# Binder substitutions against a putative transcriptional regulator from Oscillospiraceae

The target is a putative transcriptional regulator from Oscillospiraceae; the sequence shown may be one domain of it.

Target sequence: MRLSEAELEIMEQIWKLERPVTAAELAGPLQQKGWKPTTLLTFLARMAAKGALKVEKRGKQNVYTACVSSEQYRAAEAQELLTRLYSGNVKSMVAALYDGNALSGDQLNELRDWLESR

Starting binder, a 66-residue minibinder: SNNLSSRDKKTLAGVAIALAAILEVKRKGEEGKVLEKVEERAKGKSPEVAKIAKDIAKILAKKFFS

Folding the sequences together gives this model.
């Protein structure tokens, strides 16, 4: 599952609140986006359809709960990206990480070994 | 190589920082210091990259130290 940039901003607010929330409760934190209330509801429906949110009724309004934590989402997104790069070429994956200037050659070899052992 | 979006580049940077921190901590036997090392390695990176690195490190540390 991959959230758009707008959906991820909404998801970040839901994760911060750490409880089931209504669209009204999200409107304040997202006020600077300038979205109409119907726009926010459309994003929430799309996020639920993607499996990112659980939707329950509370009276006449919906309550949304994150189905995954921030950590789970980011790890899954990273794994999907690395899988896409890795299926094309292990060397290409290592080169992309090396161009990020975060890993030594030895660390890149350990990463490759870890990915291949899975 | 692949043409990567800005968000994909930030995700890769976060992965690299998280993995480097975890591997350093494992090599030094300092298992409780993963997030501290992530913060050190994320200095000078955007807040978004730093947050991604911390999130990834929390999940990956469980795999390396369990």
């Amino acid at each position: 599952m991959r959230l758009s940039e707008a959906e991820l901003e909404i998801m970040e607010q839901i994760w911060k609140l750490e409880r089931p929330v209504t669209a009204a409760e999200l409107a304040g934190p997202l006020q600077q986006k300038g979205w109409k209330p119907t726009t926010l509801l459309t994003f929430l429906a799309r996020m639920a359809a993607k499996g990112a949110l659980k939707v329950e009724k509370r009276g006449k309004q919906n309550v949304y709960t994150a189905c995954v934590s921030s950590e789970q989402y980011r790890a899954a997104e990273a794994q999907e990206l690395l899988t896409r790069l890795y299926s094309g070429n292990v060397k290409s994956m290592v080169a992309a990480l090396y161009d990020g200037n975060a890993l030594s050659g030895d660390q890149l070899n350990e990463l490759r070994d870890w990915l291949e052992s899975r | 190589s692949n043409n990567l979006s800005s968000r994909d580049k930030k995700t890769l940077a976060g992965v690299a920082i998280a993995l480097a921190a975890i591997l350093e901590v494992k090599r030094k036997g300092e298992e409780g210091k993963v997030l501290e090392k992530v913060e050190e390695r994320a200095k000078g990176k955007s807040p978004e990259v730093a947050k991604i690195a911390k999130d990834i490190a929390k999940i990956l540390a469980k795999k390396f130290f369990s």

All structures and binding outcomes on this page are computed predictions, not measurements.

## Lysine 58 to proline

Against the target, the design with lysine 58 changed to proline is predicted to perform worse than the starting binder, which stays the running best. Lys58 sits in the binder's third helix, where it lies against the target's Glu71 and forms a salt bridge with it. Pro58 has no steady contact with the target. Nearby, binder Ile52 loses its contact with target Arg74, and binder Asp55 loses its packing against Ser70 and Arg74. A likely reason is that proline carries no charge to pair with Glu71 and fits poorly in the middle of a helix.

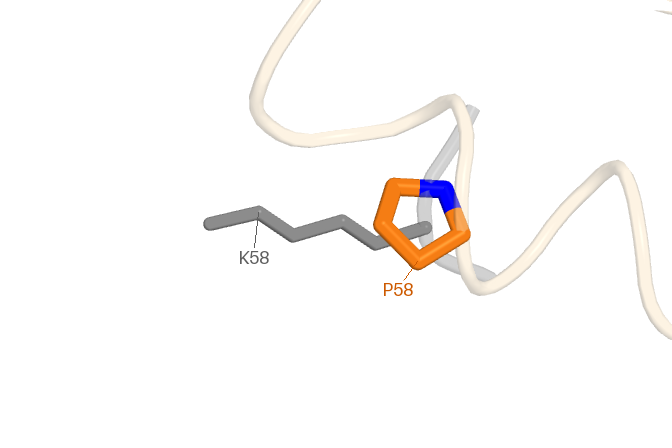
Lysine 58 to proline, with the old side chain in gray and the new one in orange; no target residue (blue) is close enough to be drawn. The close-ups each come from a single predicted structure, whose polar contacts are dashed; a bond that most other predictions lack is treated as absent in the text.

## Isoleucine 59 to leucine

If isoleucine 59 is replaced by leucine, the predicted verdict for binding is impairment, and the running best is unchanged. Ile59 is next to Lys58 on the third helix and rests against the target's Glu71 and Ala75. Leu59 keeps the contact with Glu71 but loses the one with Ala75. The two side chains are equally greasy and similar in size, so the difference probably lies in shape: leucine's branch seems to suit this spot less well.

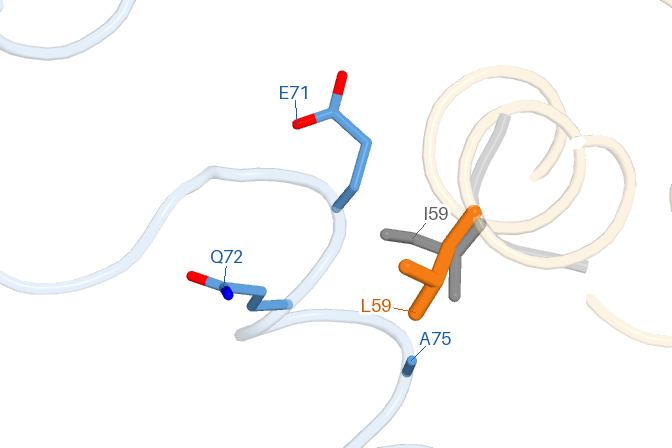
Isoleucine 59 to leucine, beside target residues Glu71, Gln72 and Ala75.

## Isoleucine 59 to tyrosine

It seems that the design with isoleucine 59 changed to tyrosine binds the target more strongly than the running best, as far as the model can tell, so it becomes the new running best. Where Ile59 touches both Glu71 and Ala75 of the target, Tyr59 is listed against Ala75 alone. The gain therefore does not come from a longer list of contacts. One possible reason is that the larger aromatic ring covers more of the surface around Ala75 than isoleucine can.

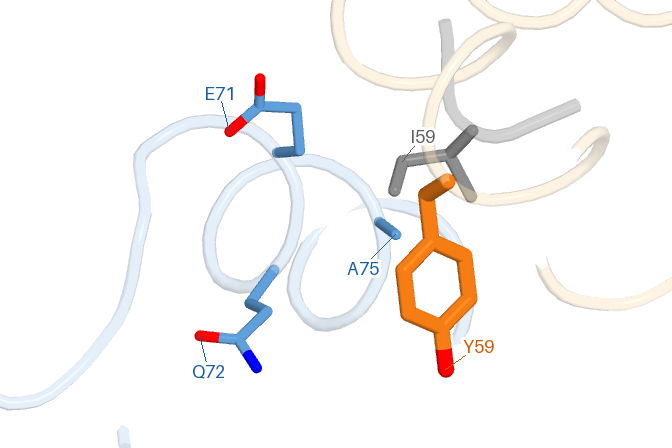
Isoleucine 59 to tyrosine, beside target residues Glu71, Gln72 and Ala75.

## Phenylalanine 64 to glutamine

One would expect the design with phenylalanine 64 changed to glutamine to bind the target more weakly than the running best, so Phe64 stays. This position is near the end of the third helix, and neither Phe64 nor Gln64 has a steady contact with the target here. The binder shifts in its predicted pose, and three contacts appear elsewhere: Leu12 with target Met93, Leu23 with Gln107, and Tyr59 with Gln72. Those would normally look favorable, so the contacts do not explain the loss.

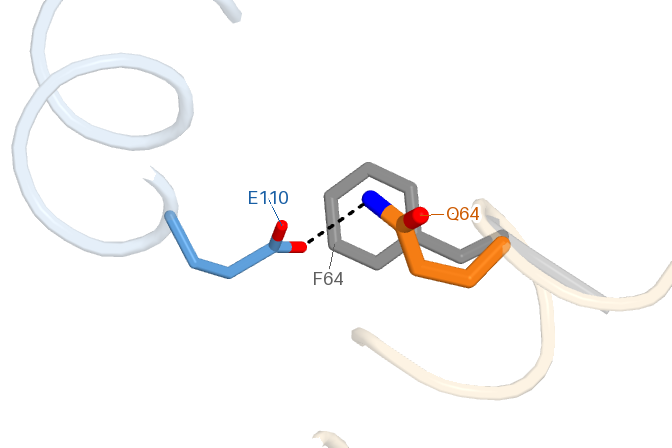
Phenylalanine 64 to glutamine, with target residue Glu110 nearby.

## Alanine 16 to glycine, lysine 45 to glutamine, isoleucine 52 to glutamine, tyrosine 59 to phenylalanine

Quick pass on this four-way substitution: it seems to hurt binding badly in the predictions, and none of it is kept. Ala16, on the first helix, touches the target's Leu97; Gly16 makes only marginal contact with Ala102 and Leu103. Position 45, in a loop, has no steady contact before or after. Gln52 still lies against Arg74, as Ile52 does. Phe59 keeps Ala75 and adds Gln79. The pose also shifts: binder Arg7 gains a hydrogen bond to Tyr73, while Ile56 trades Arg74 for Ala78. Lost greasy surface at positions 16 and 52 may contribute, but the four changes cannot be separated.

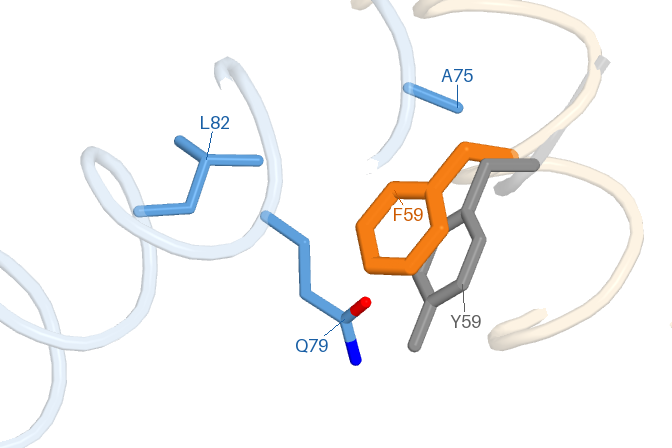
Tyrosine 59 to phenylalanine from the four-way design, beside target residues Ala75, Gln79 and Leu82.

## Aspartate 8 to asparagine

The design with aspartate 8 changed to asparagine probably binds much less strongly, according to the prediction, and the running best stands. Asp8 is near the start of the first helix. It forms salt bridges with the target's Arg2 and Arg84 and also rests against Leu81. Asn8 keeps only the contact with Leu81. Binder Arg7 picks up a hydrogen bond to Tyr73, which evidently does not compensate in the model. Asparagine is almost the same size as aspartate but uncharged, so the missing negative charge is the likely cause.

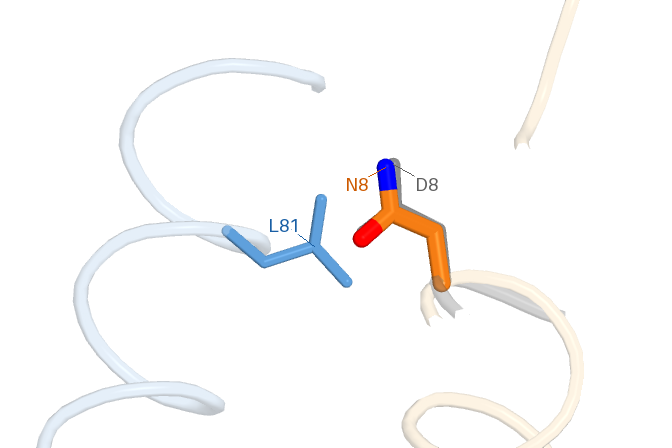
Aspartate 8 to asparagine, beside target residue Leu81.

## Valine 15 to leucine

Against the target, the design with valine 15 changed to leucine is predicted to perform on par with the running best, and the substitution is not carried forward. Val15, on the first helix, only grazes the target's Ala78 and Leu82, whereas Leu15 packs firmly against both. Tyr59 also gains contact with Gln72, but binder Leu12 loses its contact with Leu85. The longer greasy side chain suits this greasy patch, and its benefit may be offset by the loss at Leu12.

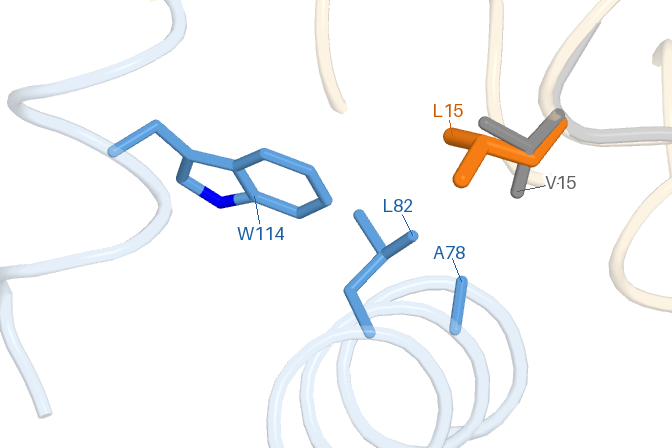
Valine 15 to leucine, beside target residues Ala78, Leu82 and Trp114.

## Aspartate 8 to threonine

If aspartate 8 is replaced by threonine, the predicted verdict for binding is severe impairment, and Asp8 remains. In the running best, this residue pairs with target Arg2 and Arg84 and lies against Leu81. With Thr8, the model does not settle on a reliable placement, so the new contacts cannot be read. The outcome still fits the same inference as for asparagine: threonine is polar but uncharged, and cannot form a salt bridge with the target's arginines.

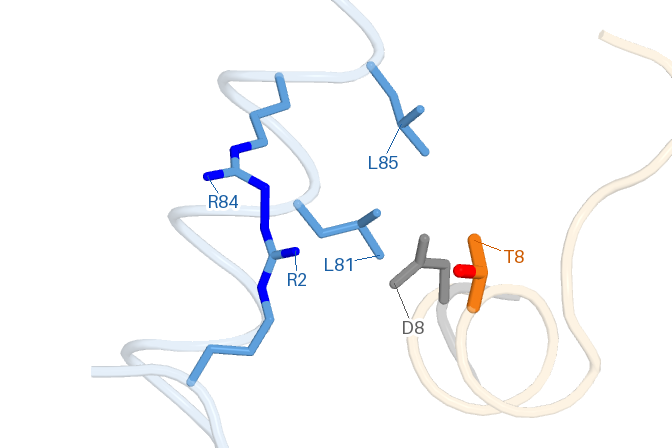
Aspartate 8 to threonine, beside target residues Arg2, Leu81, Arg84 and Leu85.

## Leucine 4 to tyrosine

It seems that the design with leucine 4 changed to tyrosine binds the target less strongly than the running best, by prediction, so Leu4 is retained. Leu4 lies in the loop before the first helix and covers the target's Leu85. Tyr4 still reaches Leu85, but the pose shifts, and binder Ala16 gains a contact with Tyr98. A bulkier ring may be harder to fit here without moving the binder, although the contacts alone do not show a clear loss.

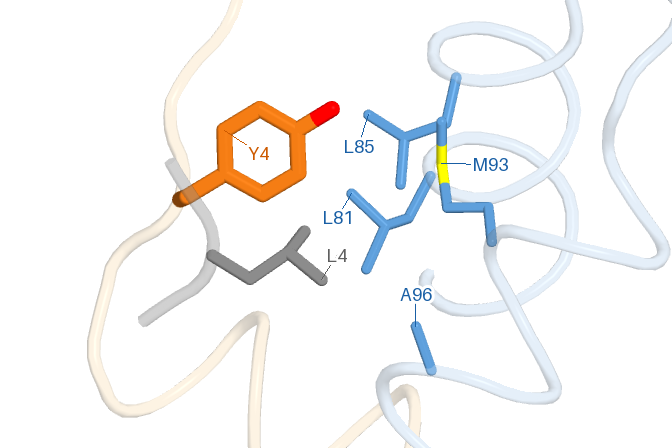
Leucine 4 to tyrosine, beside target residues Leu81, Leu85, Met93 and Ala96.

## Isoleucine 17 to glutamate

One would expect the design with isoleucine 17 changed to glutamate to bind the target more weakly than the running best, and it is set aside. Ile17 is on the first helix but has no steady contact with the target, and neither does Glu17. No other contact is reported to change, so the interface offers no explanation. If Ile17 is buried within the binder itself, placing a charge there could disturb its fold, but that is only a guess.

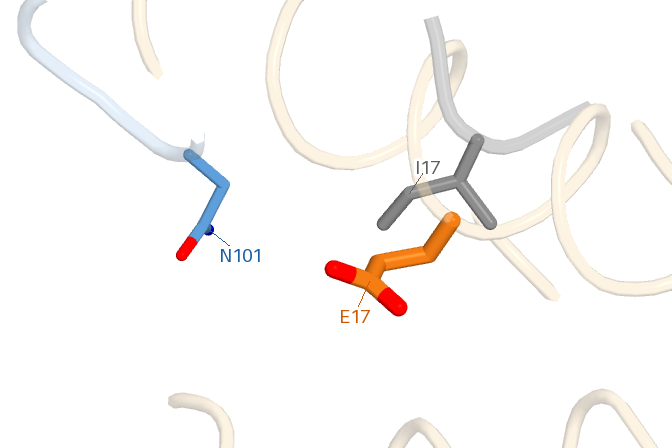
Isoleucine 17 to glutamate, with target residue Asn101 nearby.

## Leucine 4 to phenylalanine

Quick pass on leucine 4 to phenylalanine: it seems to hurt binding in the predictions, and Leu4 stays. Phe4 keeps the contact with the target's Leu85 and adds Leu81, so on paper it touches more of the greasy surface than leucine does. The pose shifts, however, as it does with tyrosine. Since both rings are predicted to be worse, with or without a hydroxyl group, size is the more likely problem than polarity.

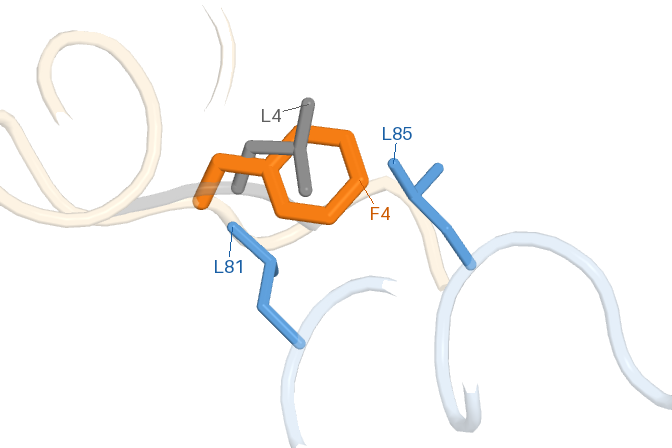
Leucine 4 to phenylalanine, beside target residues Leu81 and Leu85.

## Alanine 20 to leucine, arginine 27 to glutamate, lysine 45 to phenylalanine, tyrosine 59 to phenylalanine

The design with these four substitutions probably binds less strongly than the running best, the model suggests, and none is kept. Leu20, on the first helix, gains contact with the target's Leu111, which Ala20 lacks. Position 27 has no steady contact with either residue, and Phe45 only brushes Ala102. Phe59 touches Glu71 and Gln72 as well as Ala75. The pose shifts, with binder Val15 reaching Met93 and Leu12 losing Leu85. Most of these changes add contact, so the contacts do not account for the result, and no single substitution can be blamed.

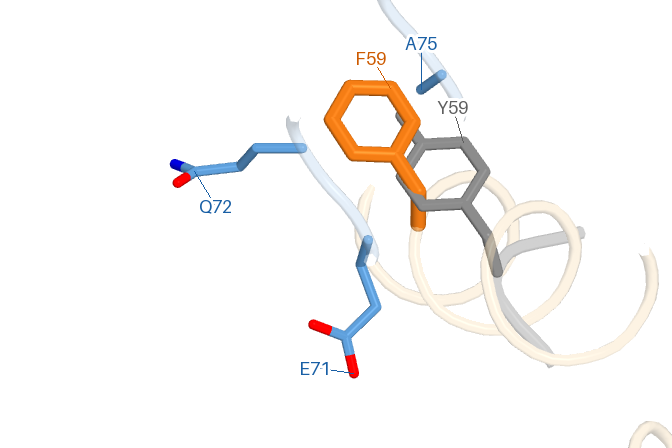
Tyrosine 59 to phenylalanine from this four-way design, beside target residues Glu71, Gln72 and Ala75.

## Arginine 7 to histidine

Against the target, the design with arginine 7 changed to histidine is predicted to perform far worse than the running best, so Arg7 stays. Near the start of the first helix, Arg7 forms salt bridges with the target's Glu5 and Glu77, hydrogen-bonds to the backbone of Leu3, and lies against Glu5 and Leu8. It does this despite sitting close to two like charges, Arg2 and Arg74. His7 keeps only Glu77, through a hydrogen bond and packing. Histidine is shorter and mostly uncharged at neutral pH, which probably explains the loss.

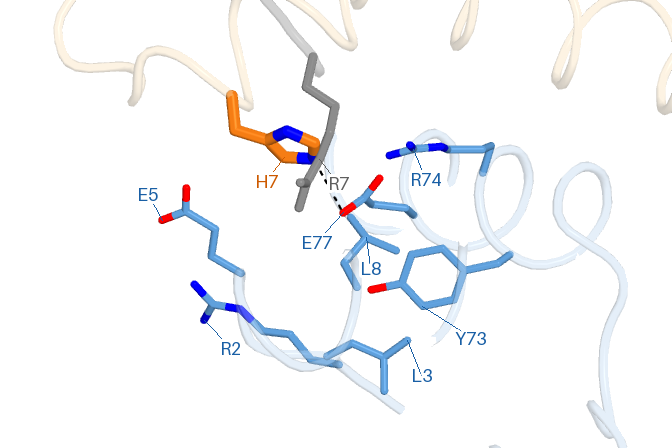
Arginine 7 to histidine, beside target residues Arg2, Leu3, Glu5, Leu8, Tyr73, Arg74 and Glu77.

## Lysine 45 to tryptophan

If lysine 45 is replaced by tryptophan, the predicted verdict for binding is impairment, and the running best is unchanged. Lys45 is in a loop, with no steady contact with the target, and Trp45 finds none either. No other contact is reported to change, so the interface does not explain the result. A large greasy side chain that gains no partner on the target at least has no obvious way to help.

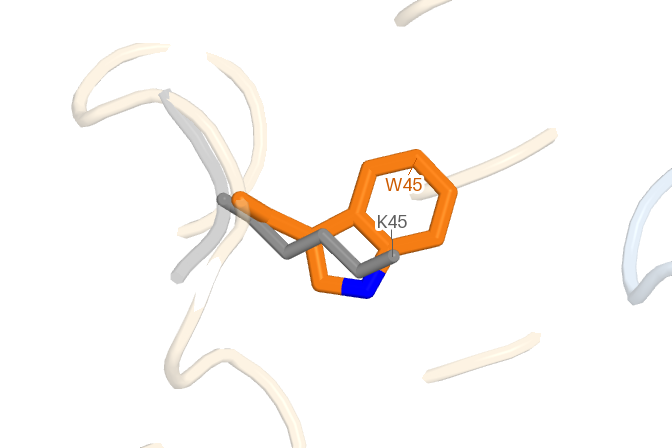
Lysine 45 to tryptophan; no target residue is close enough to be drawn.

## Valine 15 to leucine, valine 25 to alanine, arginine 27 to glutamate, lysine 37 to phenylalanine

It seems that the design with these four substitutions binds the target more strongly than the running best, in the model's estimate, and all four are carried forward. Leu15 again packs against the target's Ala78 and Leu82. Glu27 now forms a salt bridge with Arg112, where Arg27 has no steady contact. Positions 25 and 37 touch nothing on the target before or after. The pose shifts: Arg7 gains a hydrogen bond to Tyr73, Leu19 reaches Leu115 and Leu23 reaches Arg112, while Lys58 loses its salt bridge with Glu71. The opposite charges at Glu27 and Arg112 may help, but the credit cannot be divided.

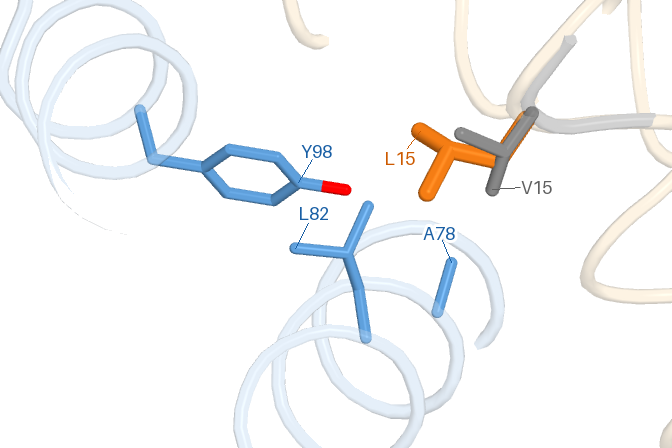
Valine 15 to leucine from this four-way design, beside target residues Ala78, Leu82 and Tyr98.

## Leucine 60 to phenylalanine

One would expect the design with leucine 60 changed to phenylalanine to bind the target more weakly than the running best, so Leu60 stays. On the third helix of the running best, Leu60 rests against the target's Tyr98. Phe60 keeps that contact and adds Ala75 and Leu97, but binder Ile56 loses Ala78. The larger ring may crowd its neighbor, though the contact list as a whole does not clearly predict a loss.

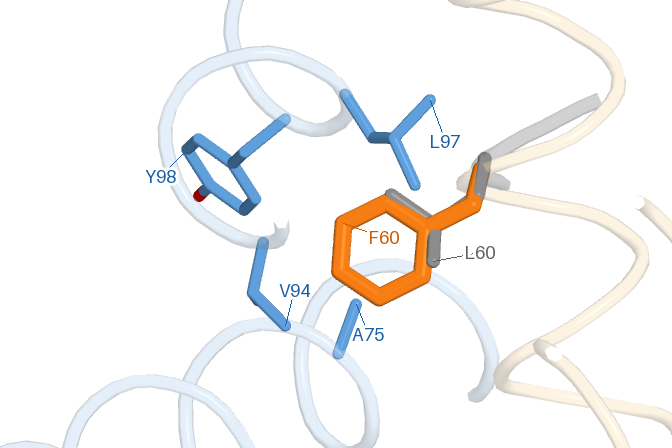
Leucine 60 to phenylalanine, beside target residues Ala75, Val94, Leu97 and Tyr98.

## Phenylalanine 64 to glutamine, on the updated running best

Quick pass on phenylalanine 64 to glutamine in this new context: it seems to help binding in the predictions, and it becomes the new running best. Here Phe64 does touch the target, lying against Leu97. Gln64 keeps that contact and adds hydrogen bonds to the backbone of Leu97 and Asn101. Binder Leu19 also gains Val94, and Leu60 gains Leu97. The same substitution is predicted to be harmful in the earlier background, where Gln64 finds no partner, so its value probably depends on a pose that brings polar backbone within reach.

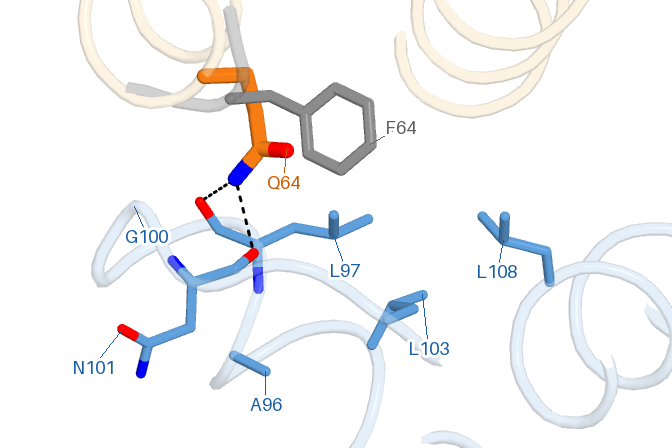
Phenylalanine 64 to glutamine, beside target residues Ala96, Leu97, Gly100, Asn101, Leu103 and Leu108.

## The overall best design

This last design is the overall best. It carries Tyr59, Leu15, Ala25, Glu27, Phe37 and Gln64, and is predicted to bind far better than the starting binder.

Final binder sequence: SNNLSSRDKKTLAGLAIALAAILEAKEKGEEGKVLEFVEERAKGKSPEVAKIAKDIAKYLAKKQFS

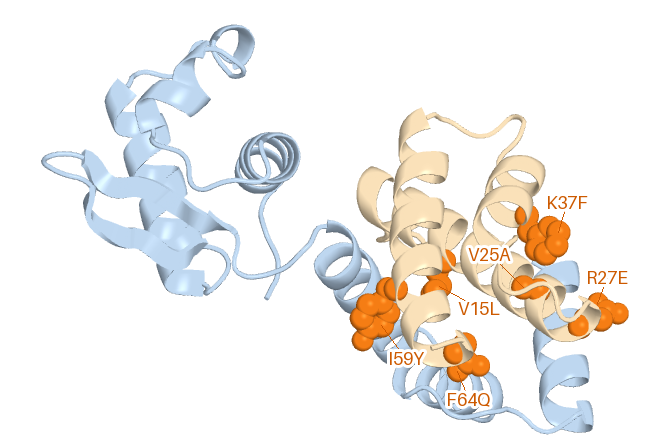
The whole final complex, with the target in pale blue, the binder in pale orange, and the side chains that differ from the start as orange spheres.

## What this target wants from a binder

The predictions favor charge matching at the start of the first helix. Position 7 wants arginine, which can reach Glu5 and Glu77 on the target; histidine is a poor substitute. Position 8 wants the negative charge of aspartate near Arg2, since both uncharged replacements are predicted to be much worse. On the third helix, lysine at 58 suits Glu71, and proline should be avoided there.

Between these charges, the target offers a greasy surface that calls for side chains of the right size. Leucine is favored over larger rings at positions 4 and 60, even where the rings touch more of the target. Position 59 favors tyrosine over isoleucine or leucine; phenylalanine appears there only in losing combinations, so its own effect is unknown. Leucine at 15 makes good contact with Ala78 and Leu82 but is neutral alone, and its part in the improved combination is unresolved.

Toward the far end of the first helix, glutamate at 27 can pair with Arg112, but it does so only in one of the two combinations that include it. Glutamine at 64 is favored only when it can reach the backbone of Leu97 and Asn101. Away from the interface, the predictions speak against glutamate at 17 and tryptophan at 45. More broadly, extra contacts are not a reliable sign of a better design here: several substitutions gain them and are still predicted to bind less well.